Our target is the septum site-determining protein MinC from Burkholderiaceae: MAPEQASEPVPVSNQPGGQTLVIDRPLRSGQQIYAKGDLVVLAPVSHGAEIIAEGNIHIYAPLRGRALAGVHGNHDARIFCTCLEPELISIAGIYRTTENPLPADVLGKAVQIRLEEEKLMIEPLRLT

We start from this nanobody, numbered sequentially along its chain: EVQLVESGGGLVQAGGSLRLSCVASGIDIKDSAMAWYRQPPGNERDWVATIMLSFIILADSVKGRFTVSRDNAKNTLYLQMNSLEPEDTATYYCWDTSSKIWGQGTLVTVSS

Modelled complex:
């Protein structure tokens, strides 16, 4: 079978309009990932790196950079992170930066982040 | 009632510059998370930039060429586009994230 992948943009594993994008490499300052659907990150997101998704974001590593979920106004989007130390978190344009320091019960912890009545709720997760 | 009106689009040659304006009413843009999007002909709407207070995030495809600013006294959001390429041809939309209101768009055509 000839490798004809260049003539069709990956029709079997990627679907237009919202397939989950998985990133398994560390993201360094100045790097940006944009997902049209959900985004799963399996490696650290350093200070100055940006991860952006129209859907949910799952980070199974330290988040030290910027994470923006639900960027087209999806208020139901969530951010899940195993070690929350961010520069910025945002869901649907509602955001929090380092100018409003995180409480000790969530800083560096596993959390879920969601919107409730236009407020970012940062809730610890129990991961065992 | 939120209303966004984009202007400043037009025909420009490659390498040129253009500044888009988005005049808002019904919201105070200094308190809003706002964004620029663009829809190339025959394609989906793509994110271009977001501004939150003074924090600005640009898509990689426009970093170094586009800048975002706002004039709070005029309640106006700007997109300064430099070093334009034919790939920048699109209808550009202003978006208010909290109210989920789009403007009507302004067409930018970049000729080679």
């Amino acid at each position: 079978m000839a490798p004809e992948q260049a003539s069709e943009p990956v029709p079997v594993s990627n679907q237009p309009g919202g397939q989950t994008l998985v990133i398994d490499r560390p993201l360094r300052s100045g790097q940006q990932i944009y997902a049209k659907g959900d985004l799963v990150v399996l490696a650290p997101v350093s200070h100055g790196a940006e991860i952006i998704a129209e859907g949910n974001i799952h980070i199974y590593a330290p988040l030290r950079g910027r994470a923006l979920a639900g960027v087209h106004g999806n208020h139901d989007a969530r951010i899940f992170c195993t070690c929350l130390e961010p520069e910025l978190i945002s869901i649907a344009g509602i955001y929090r930066t380092t100018e409003n320091p995180l409480p000790a019960d969530v800083l560096g912890k596993a959390v879920q982040i969601r919107l409730e009545e236009e407020k970012l709720m940062i809730e610890p997760l129990r991961l065992t | 009632e939120v209303q966004l009106v984009e202007s400043g689009g037009g025909l420009v040659q490659a390498g040129g510059s253009l500044r888009l304006s988005c005049v808002a009413s019904g919201i105070d843009i200094k308190d809003s998370a706002m964004a620029w999007y663009r829809q190339p002909p025959g394609n989906e709407r793509d994110w271009v930039a977001t501004i939150m207070l003074s924090f600005i995030i640009l898509a990689d495809s426009v970093k170094g060429r586009f800048t975002v600013s706002r004039d709070n006294a005029k309640n106006t959001l700007y997109l300064q586009m430099n070093s334009l390429e034919p790939e920048d041809t699109a209808t550009y939309y202003c978006w208010d994230t909290s109210s989920k209101i789009w403007g009507q768009g302004t067409l930018v055509t970049v000729s080679s």

Every structure and every effect on binding here comes from computation, not measurement.

## Step 1: Asp31Tyr

We begin in the nanobody's CDR1, where Asp31 has no lasting contact with MinC. With tyrosine there, the modelled interaction gets weaker. The variant cannot be placed reliably, so the contacts offer no explanation.

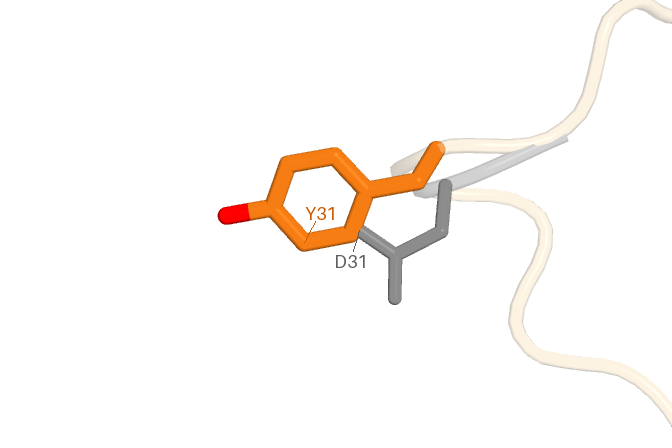
Asp31Tyr overlaid on the earlier pose, with the old side chain gray, the new one orange, and no target residues (blue in these close-ups) near enough to draw. In every panel, a dashed line is a polar contact in that particular model; some don't hold up in repeat predictions, and the text doesn't count them.

## Step 2: Phe55His

Phe55, in CDR2, rests against MinC's Arg66 and Leu88. Histidine leaves the modelled interaction about as strong, and we keep phenylalanine. The new ring retains Leu88 and trades Arg66 for MinC's Thr97, apparently an even exchange.

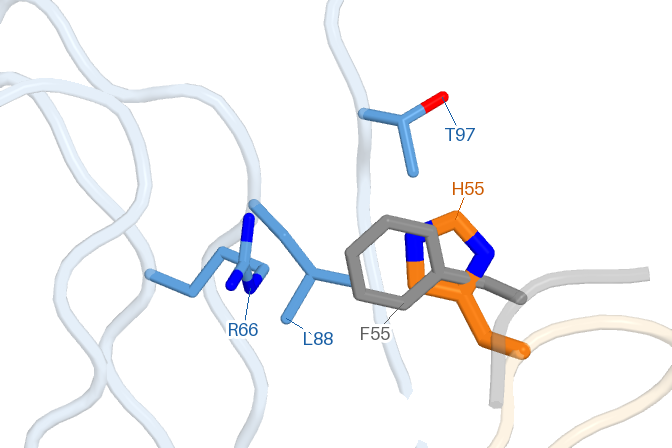
Phe55His with MinC's Arg66, Leu88 and Thr97.

## Step 3: Met52Val

Also in CDR2, Met52 lies against MinC's Leu68 and Tyr95. Valine makes the modelled interaction much weaker, so methionine stays. No dependable pose emerges; perhaps valine is too short to reach this hydrophobic patch.

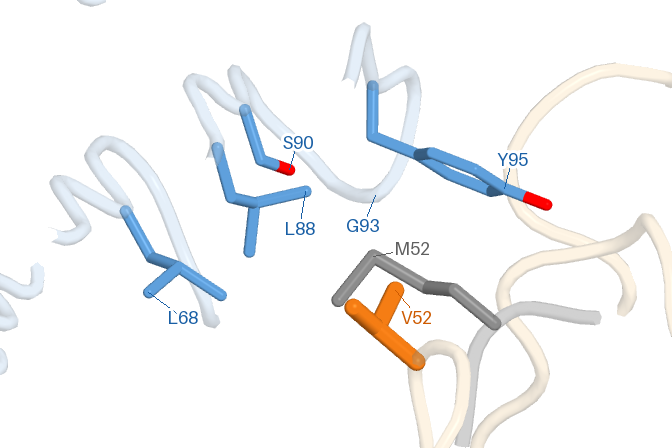
Met52Val with MinC's Leu68, Leu88, Ser90, Gly93 and Tyr95.

## Step 4: Phe55Ile

Now isoleucine replaces the ring that leans on MinC's Arg66 and Leu88. The modelled interaction gets much stronger, and this becomes the best design so far. Ile55 keeps those partners and adds Glu50 and Leu68. As the pose shifts, the nanobody's Ile57 meets MinC's Tyr34, while its Tyr37 leaves MinC's His72. A compact, branched side chain probably nestles among these strand residues better than a flat ring.

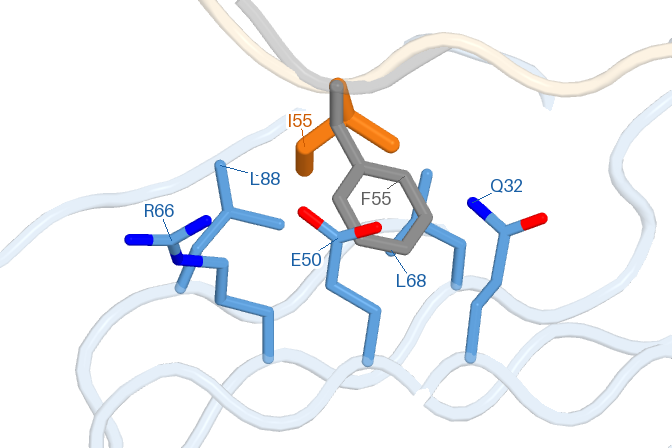
Phe55Ile, the old binder overlaid on the new pose, with MinC's Gln32, Glu50, Arg66, Leu68 and Leu88.

## Step 5: Ile55Leu

Ile55 sits among MinC's Glu50, Arg66, Leu68 and Leu88, and we try its isomer, leucine. The result is a much weaker modelled interaction, so isoleucine remains. The placement becomes uncertain. With size and hydrophobicity essentially unchanged, shape is the likely cause: isoleucine branches at the beta carbon, leucine one carbon farther out.

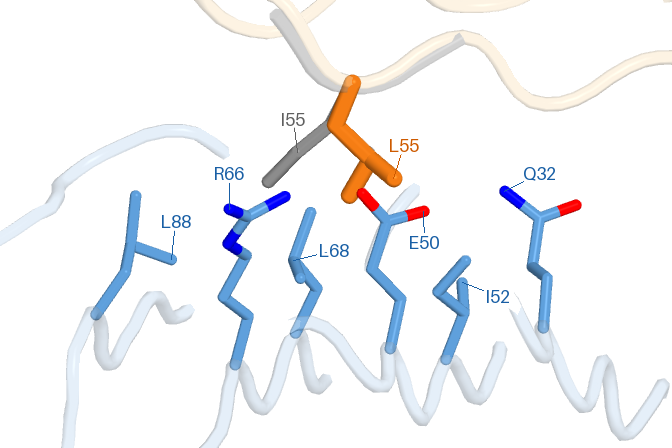
Ile55Leu overlaid on the earlier pose, with MinC's Gln32, Glu50, Ile52, Arg66, Leu68 and Leu88.

## Step 6: Lys100Asp

In CDR3, Lys100 only grazes MinC's His75. Reversing its charge weakens the modelled interaction sharply, and lysine stays. There is no trustworthy pose to inspect, but MinC's nearby Glu8 and Glu118 may repel an aspartate.

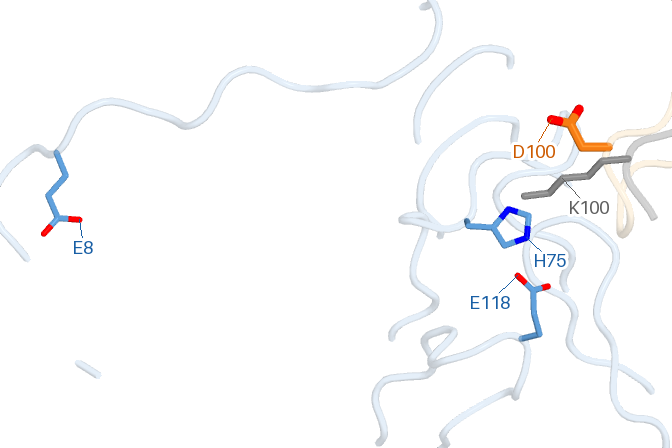
Lys100Asp with MinC's Glu8, His75 and Glu118.

## Step 7: Ser98Ala

Ser98, also in CDR3, brushes MinC's Ile94. With alanine, the modelled interaction gets stronger, and we carry the mutation forward. Ala98 lightly touches MinC's His75, Ala92, Ile94 and Glu118. Such faint contacts explain little, though shedding a hydroxyl may make this spot easier to bury.

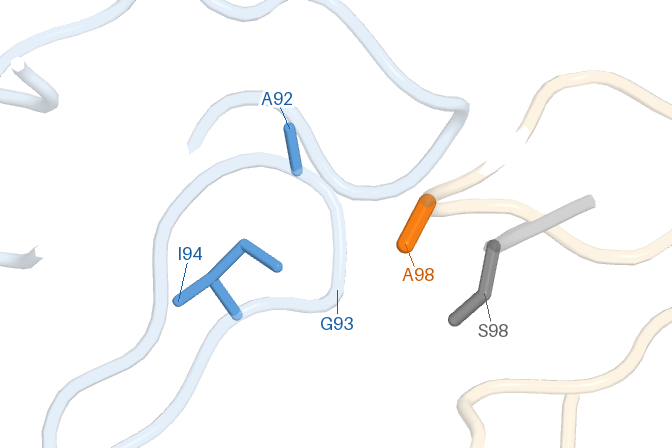
Ser98Ala with MinC's Ala92, Gly93 and Ile94.

## Step 8: Ala33Gln and Met52Leu

Ala33, in CDR1, rests on MinC's Gly93, while Met52 now spans Leu68, Leu88, Ser90, Gly93 and Tyr95. Together these mutations strengthen the modelled interaction, and both join the best design so far. Gln33 keeps Gly93 and hydrogen-bonds to the backbone of MinC's Val71. Leu52 holds Leu88 and Tyr95, and the nanobody's Thr97 gains contact with Gly93. The new bond may help, but we cannot credit either mutation alone.

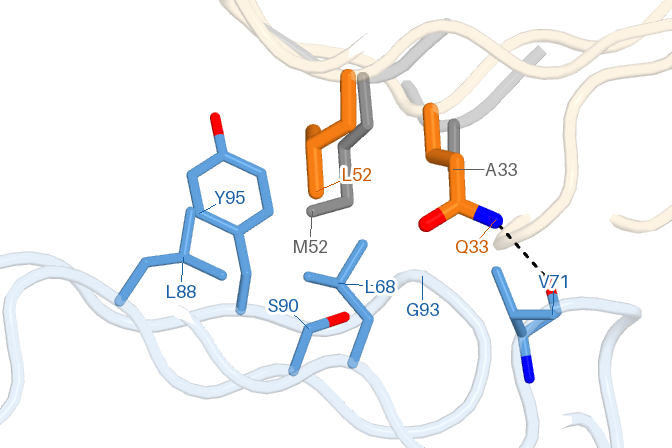
Ala33Gln and Met52Leu with MinC's Leu68, Val71, Leu88, Ser90, Gly93 and Tyr95.

## Step 9: Ile55Asn

What happens with asparagine in place of Ile55, amid MinC's Glu50, Arg66, Leu68 and Leu88? The modelled interaction gets far weaker, and we keep isoleucine. Asn55 hydrogen-bonds to Glu50 but loses the other partners. That bond apparently cannot pay for the lost nonpolar contact.

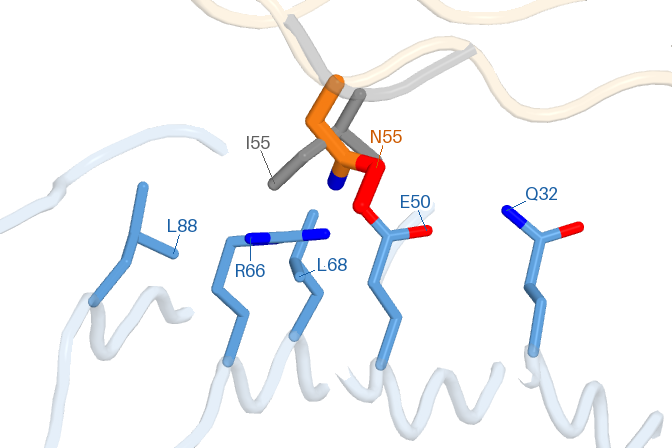
Ile55Asn with MinC's Gln32, Glu50, Arg66, Leu68 and Leu88.

## Step 10: Leu52Gln

Leu52, nestled against MinC's Leu88 and Tyr95, becomes glutamine. This weakens the modelled interaction, so leucine stays. Gln52 instead hydrogen-bonds to MinC's Ser90 and the backbone of Gly93. The pose moves, the nanobody's Asp31 and Gln33 rearrange their hydrogen bonds, and its Ile55 loses Leu88. Covering the hydrophobic patch seems worth more than these polar contacts.

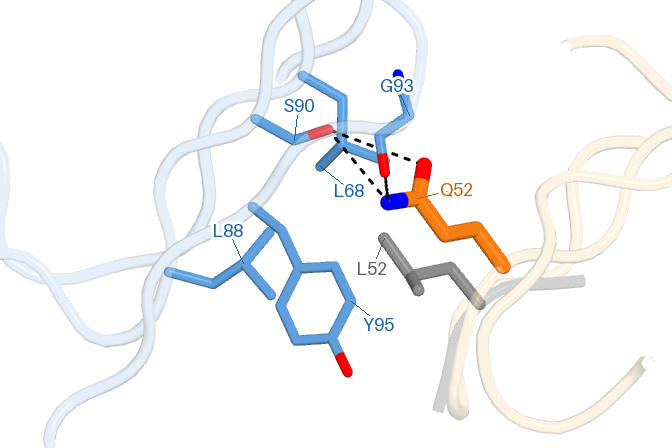
Leu52Gln with MinC's Leu68, Leu88, Ser90, Gly93 and Tyr95.

## Step 11: Ser54Thr

Ser54, in CDR2, just reaches MinC's Arg66. With threonine the modelled interaction hardly changes, and we retain serine. The contact stays faint, so the extra methyl group probably finds little to do.

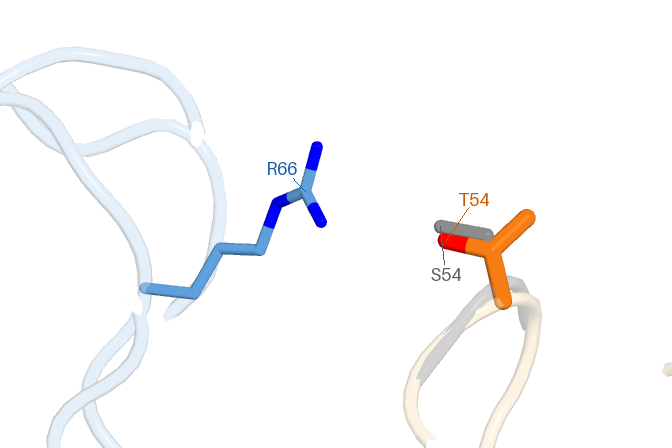
Ser54Thr with MinC's Arg66.

## Step 12: Ile55Tyr

Next we put tyrosine where Ile55 meets MinC's Glu50, Arg66, Leu68 and Leu88. The modelled interaction becomes much weaker, and isoleucine remains. Tyr55 touches only Arg66 and Leu88, as the original phenylalanine did. The pose shifts, and the nanobody's Ile56 loses its backbone hydrogen bond to MinC's Gln32. The ring is probably too bulky to settle in closely.

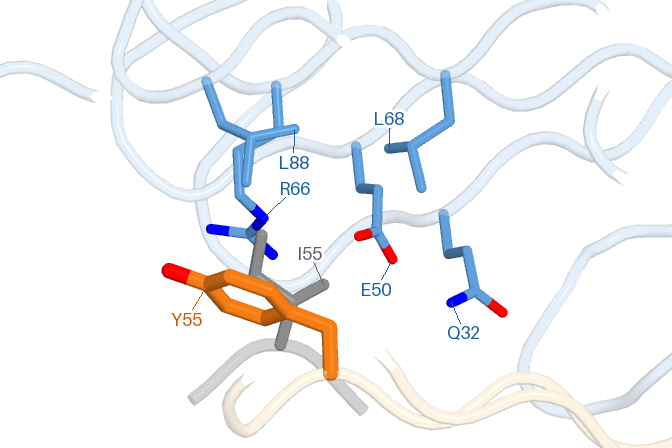
Ile55Tyr with MinC's Gln32, Glu50, Arg66, Leu68 and Leu88.

## Step 13: Leu52Pro and Thr97Lys

The nanobody's Leu52 contacts MinC's Leu88 and Tyr95, and its Thr97, in CDR3, lies against Ala92 and Gly93. With proline and lysine, the modelled interaction gets far weaker, and neither is kept. The pose is unresolved. Proline could distort CDR2, or lysine could crowd MinC's loop; this step cannot separate the two.

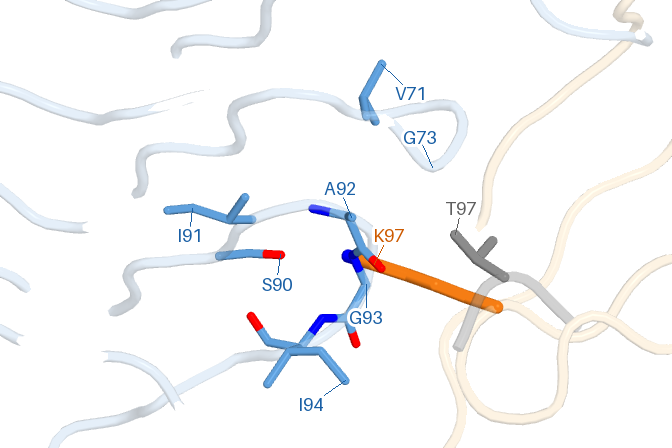
Thr97Lys overlaid on the earlier pose, with MinC's Val71, Gly73, Ser90, Ile91, Ala92, Gly93 and Ile94.

## Step 14: Ala98His

Ala98 skims MinC's Ala92, Gly93, Ile94 and Glu118. Under histidine the modelled interaction holds level, so we stay with alanine. His98 hydrogen-bonds to Glu118, while the nanobody's Thr97 slips off Gly93. Gain and loss may cancel.

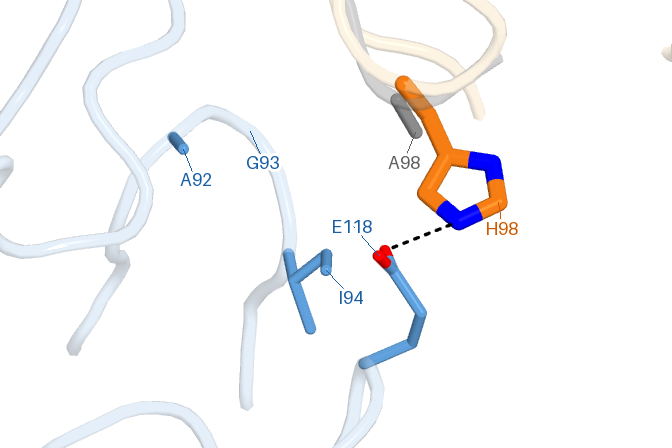
Ala98His with MinC's Ala92, Gly93, Ile94 and Glu118.

## Step 15: Trp95Leu

Trp95, in CDR3, leans against MinC's His72. Leucine gives about the same modelled interaction, and tryptophan is retained. Leu95 has no persistent partner, and the nanobody's Thr97 again loses Gly93, suggesting that neither lost contact carries much weight.

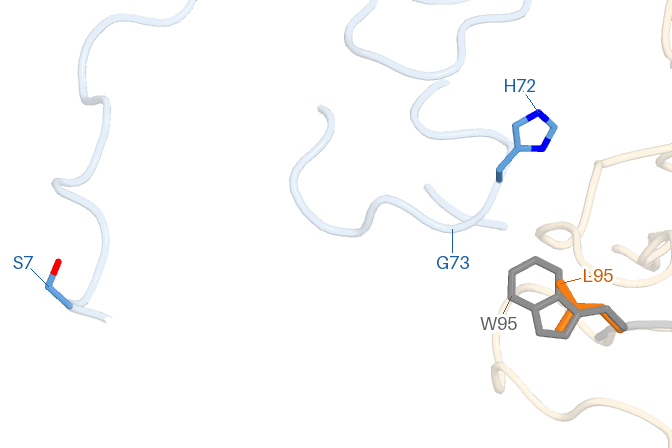
Trp95Leu with MinC's Ser7, His72 and Gly73.

## Step 16: Ile56Gln

Ile56, in CDR2, hydrogen-bonds through its backbone to MinC's Gln32. The modelled interaction is essentially unchanged by glutamine, which we do not adopt. The bond survives, presumably because it needs no particular side chain.

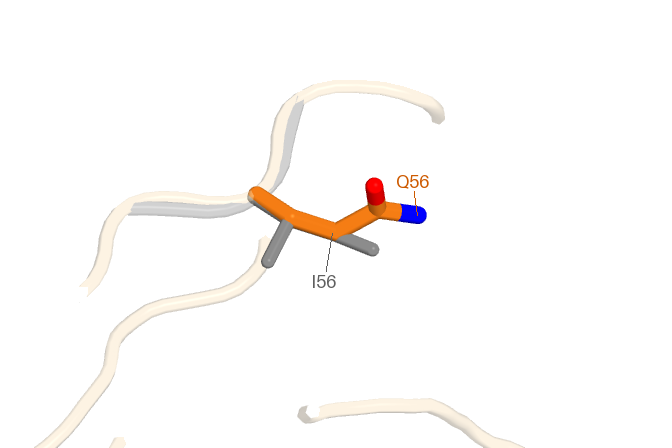
Ile56Gln, with no target residue near enough to draw.

## Step 17: Asp31Phe and Ser54Asp

Asp31 now makes a backbone hydrogen bond to MinC's Tyr95, and Ser54 grazes Arg66. Mutating both leaves the modelled interaction about where it was, so neither is kept. Phe31 preserves the backbone bond, and Asp54 forms a salt bridge with Arg66. That bridge may be too exposed to add much, or the mutations may offset each other.

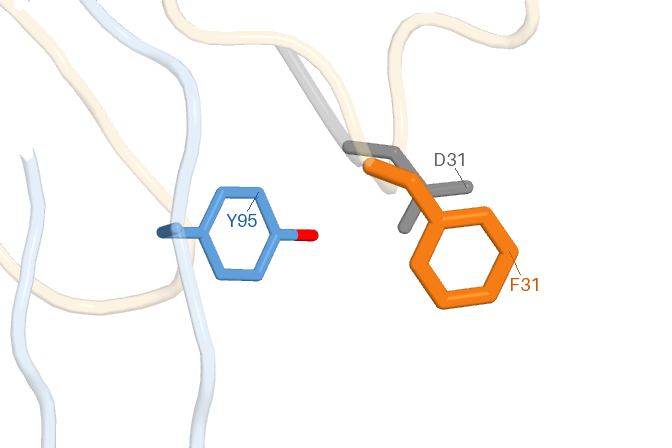
Asp31Phe with MinC's Tyr95.

## Step 18: Ile56Lys and Ile57Ala

Ile56 bonds through its backbone to MinC's Gln32, and neighbouring Ile57 rests on MinC's Tyr34 and Ile52. The pair makes little difference to the modelled interaction, and both isoleucines stay. Lys56 keeps the bond, while Ala57 merely brushes MinC's Gln32 and Ile52. In a shifted pose, the nanobody's Trp95 leaves MinC's His72 and its Tyr37 hydrogen-bonds there instead, perhaps compensating for the lost packing.

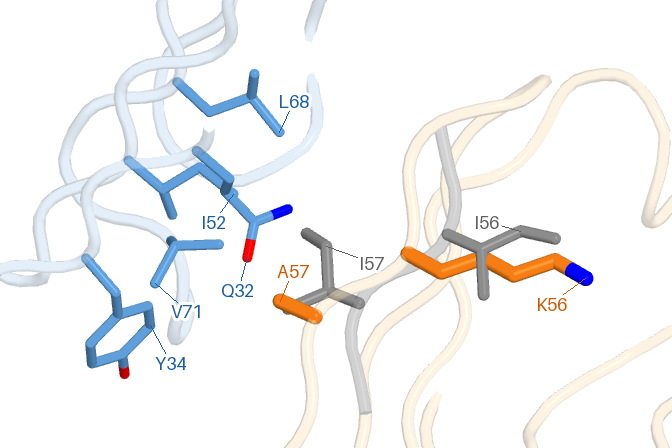
Ile56Lys and Ile57Ala with MinC's Gln32, Tyr34, Ile52, Leu68 and Val71.

## Step 19: Leu53Phe and Ile55Val

In CDR2, Leu53 touches MinC's Tyr95, and Ile55 contacts Glu50, Arg66, Leu68 and Leu88. With phenylalanine and valine, the modelled interaction is much the same, and the best design so far stands. Val55 retains Glu50 and Leu68, Phe53 covers MinC's Leu88, Tyr95 and Thr97, and the nanobody's Ser54 hydrogen-bonds to Arg66. Valine shares isoleucine's beta branch, and its neighbours may make up for its shorter reach.

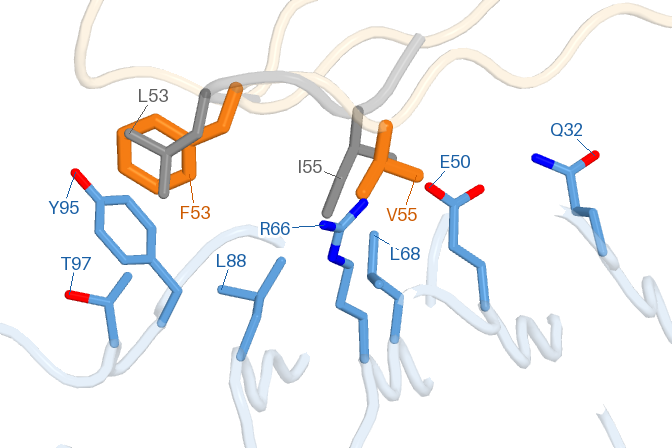
Leu53Phe and Ile55Val with MinC's Gln32, Glu50, Arg66, Leu68, Leu88, Tyr95 and Thr97.

## What MinC wants from a binder

The best design overall comes from step 8. It carries Ala33Gln, Met52Leu, Phe55Ile and Ser98Ala, and its modelled interaction is much stronger than at the start: EVQLVESGGGLVQAGGSLRLSCVASGIDIKDSQMAWYRQPPGNERDWVATILLSIIILADSVKGRFTVSRDNAKNTLYLQMNSLEPEDTATYYCWDTASKIWGQGTLVTVSS

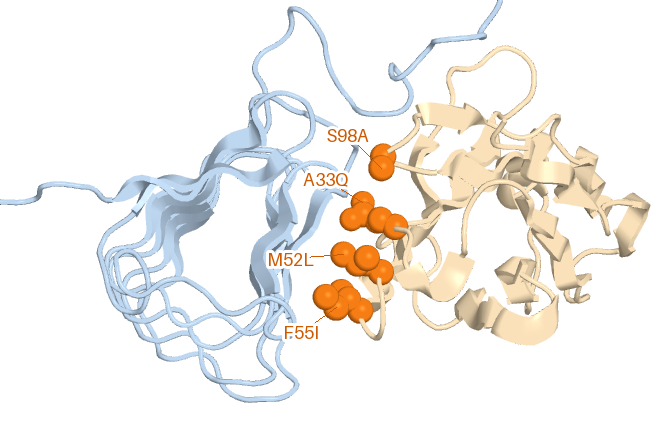
The final complex, with MinC pale blue, the nanobody pale orange, and side chains that differ from the start as orange spheres.

The predictions favor a hydrophobic CDR2 laid across MinC's strands. Nanobody position 55 does best with isoleucine against MinC's Glu50, Arg66, Leu68 and Leu88. Valine is tolerated alongside Phe53, while leucine, asparagine and the rings tried fall well short. Position 52 favors a nonpolar side chain with reach, leucine or methionine, against MinC's Leu88 and Tyr95; valine and glutamine are best avoided.

Along MinC's loops, the predictions favor the nanobody's Gln33, tested only together with Leu52, and alanine over serine at 98. They favor lysine over aspartate at 100 and disfavor combining Pro52 with Lys97. Position 56 bonds through its backbone and accepts varied side chains. So does 31 in the later design, although tyrosine there weakened the starting model. Above all, the predictions favor a close nonpolar fit at 52 and 55, and warn against trading it for new hydrogen bonds.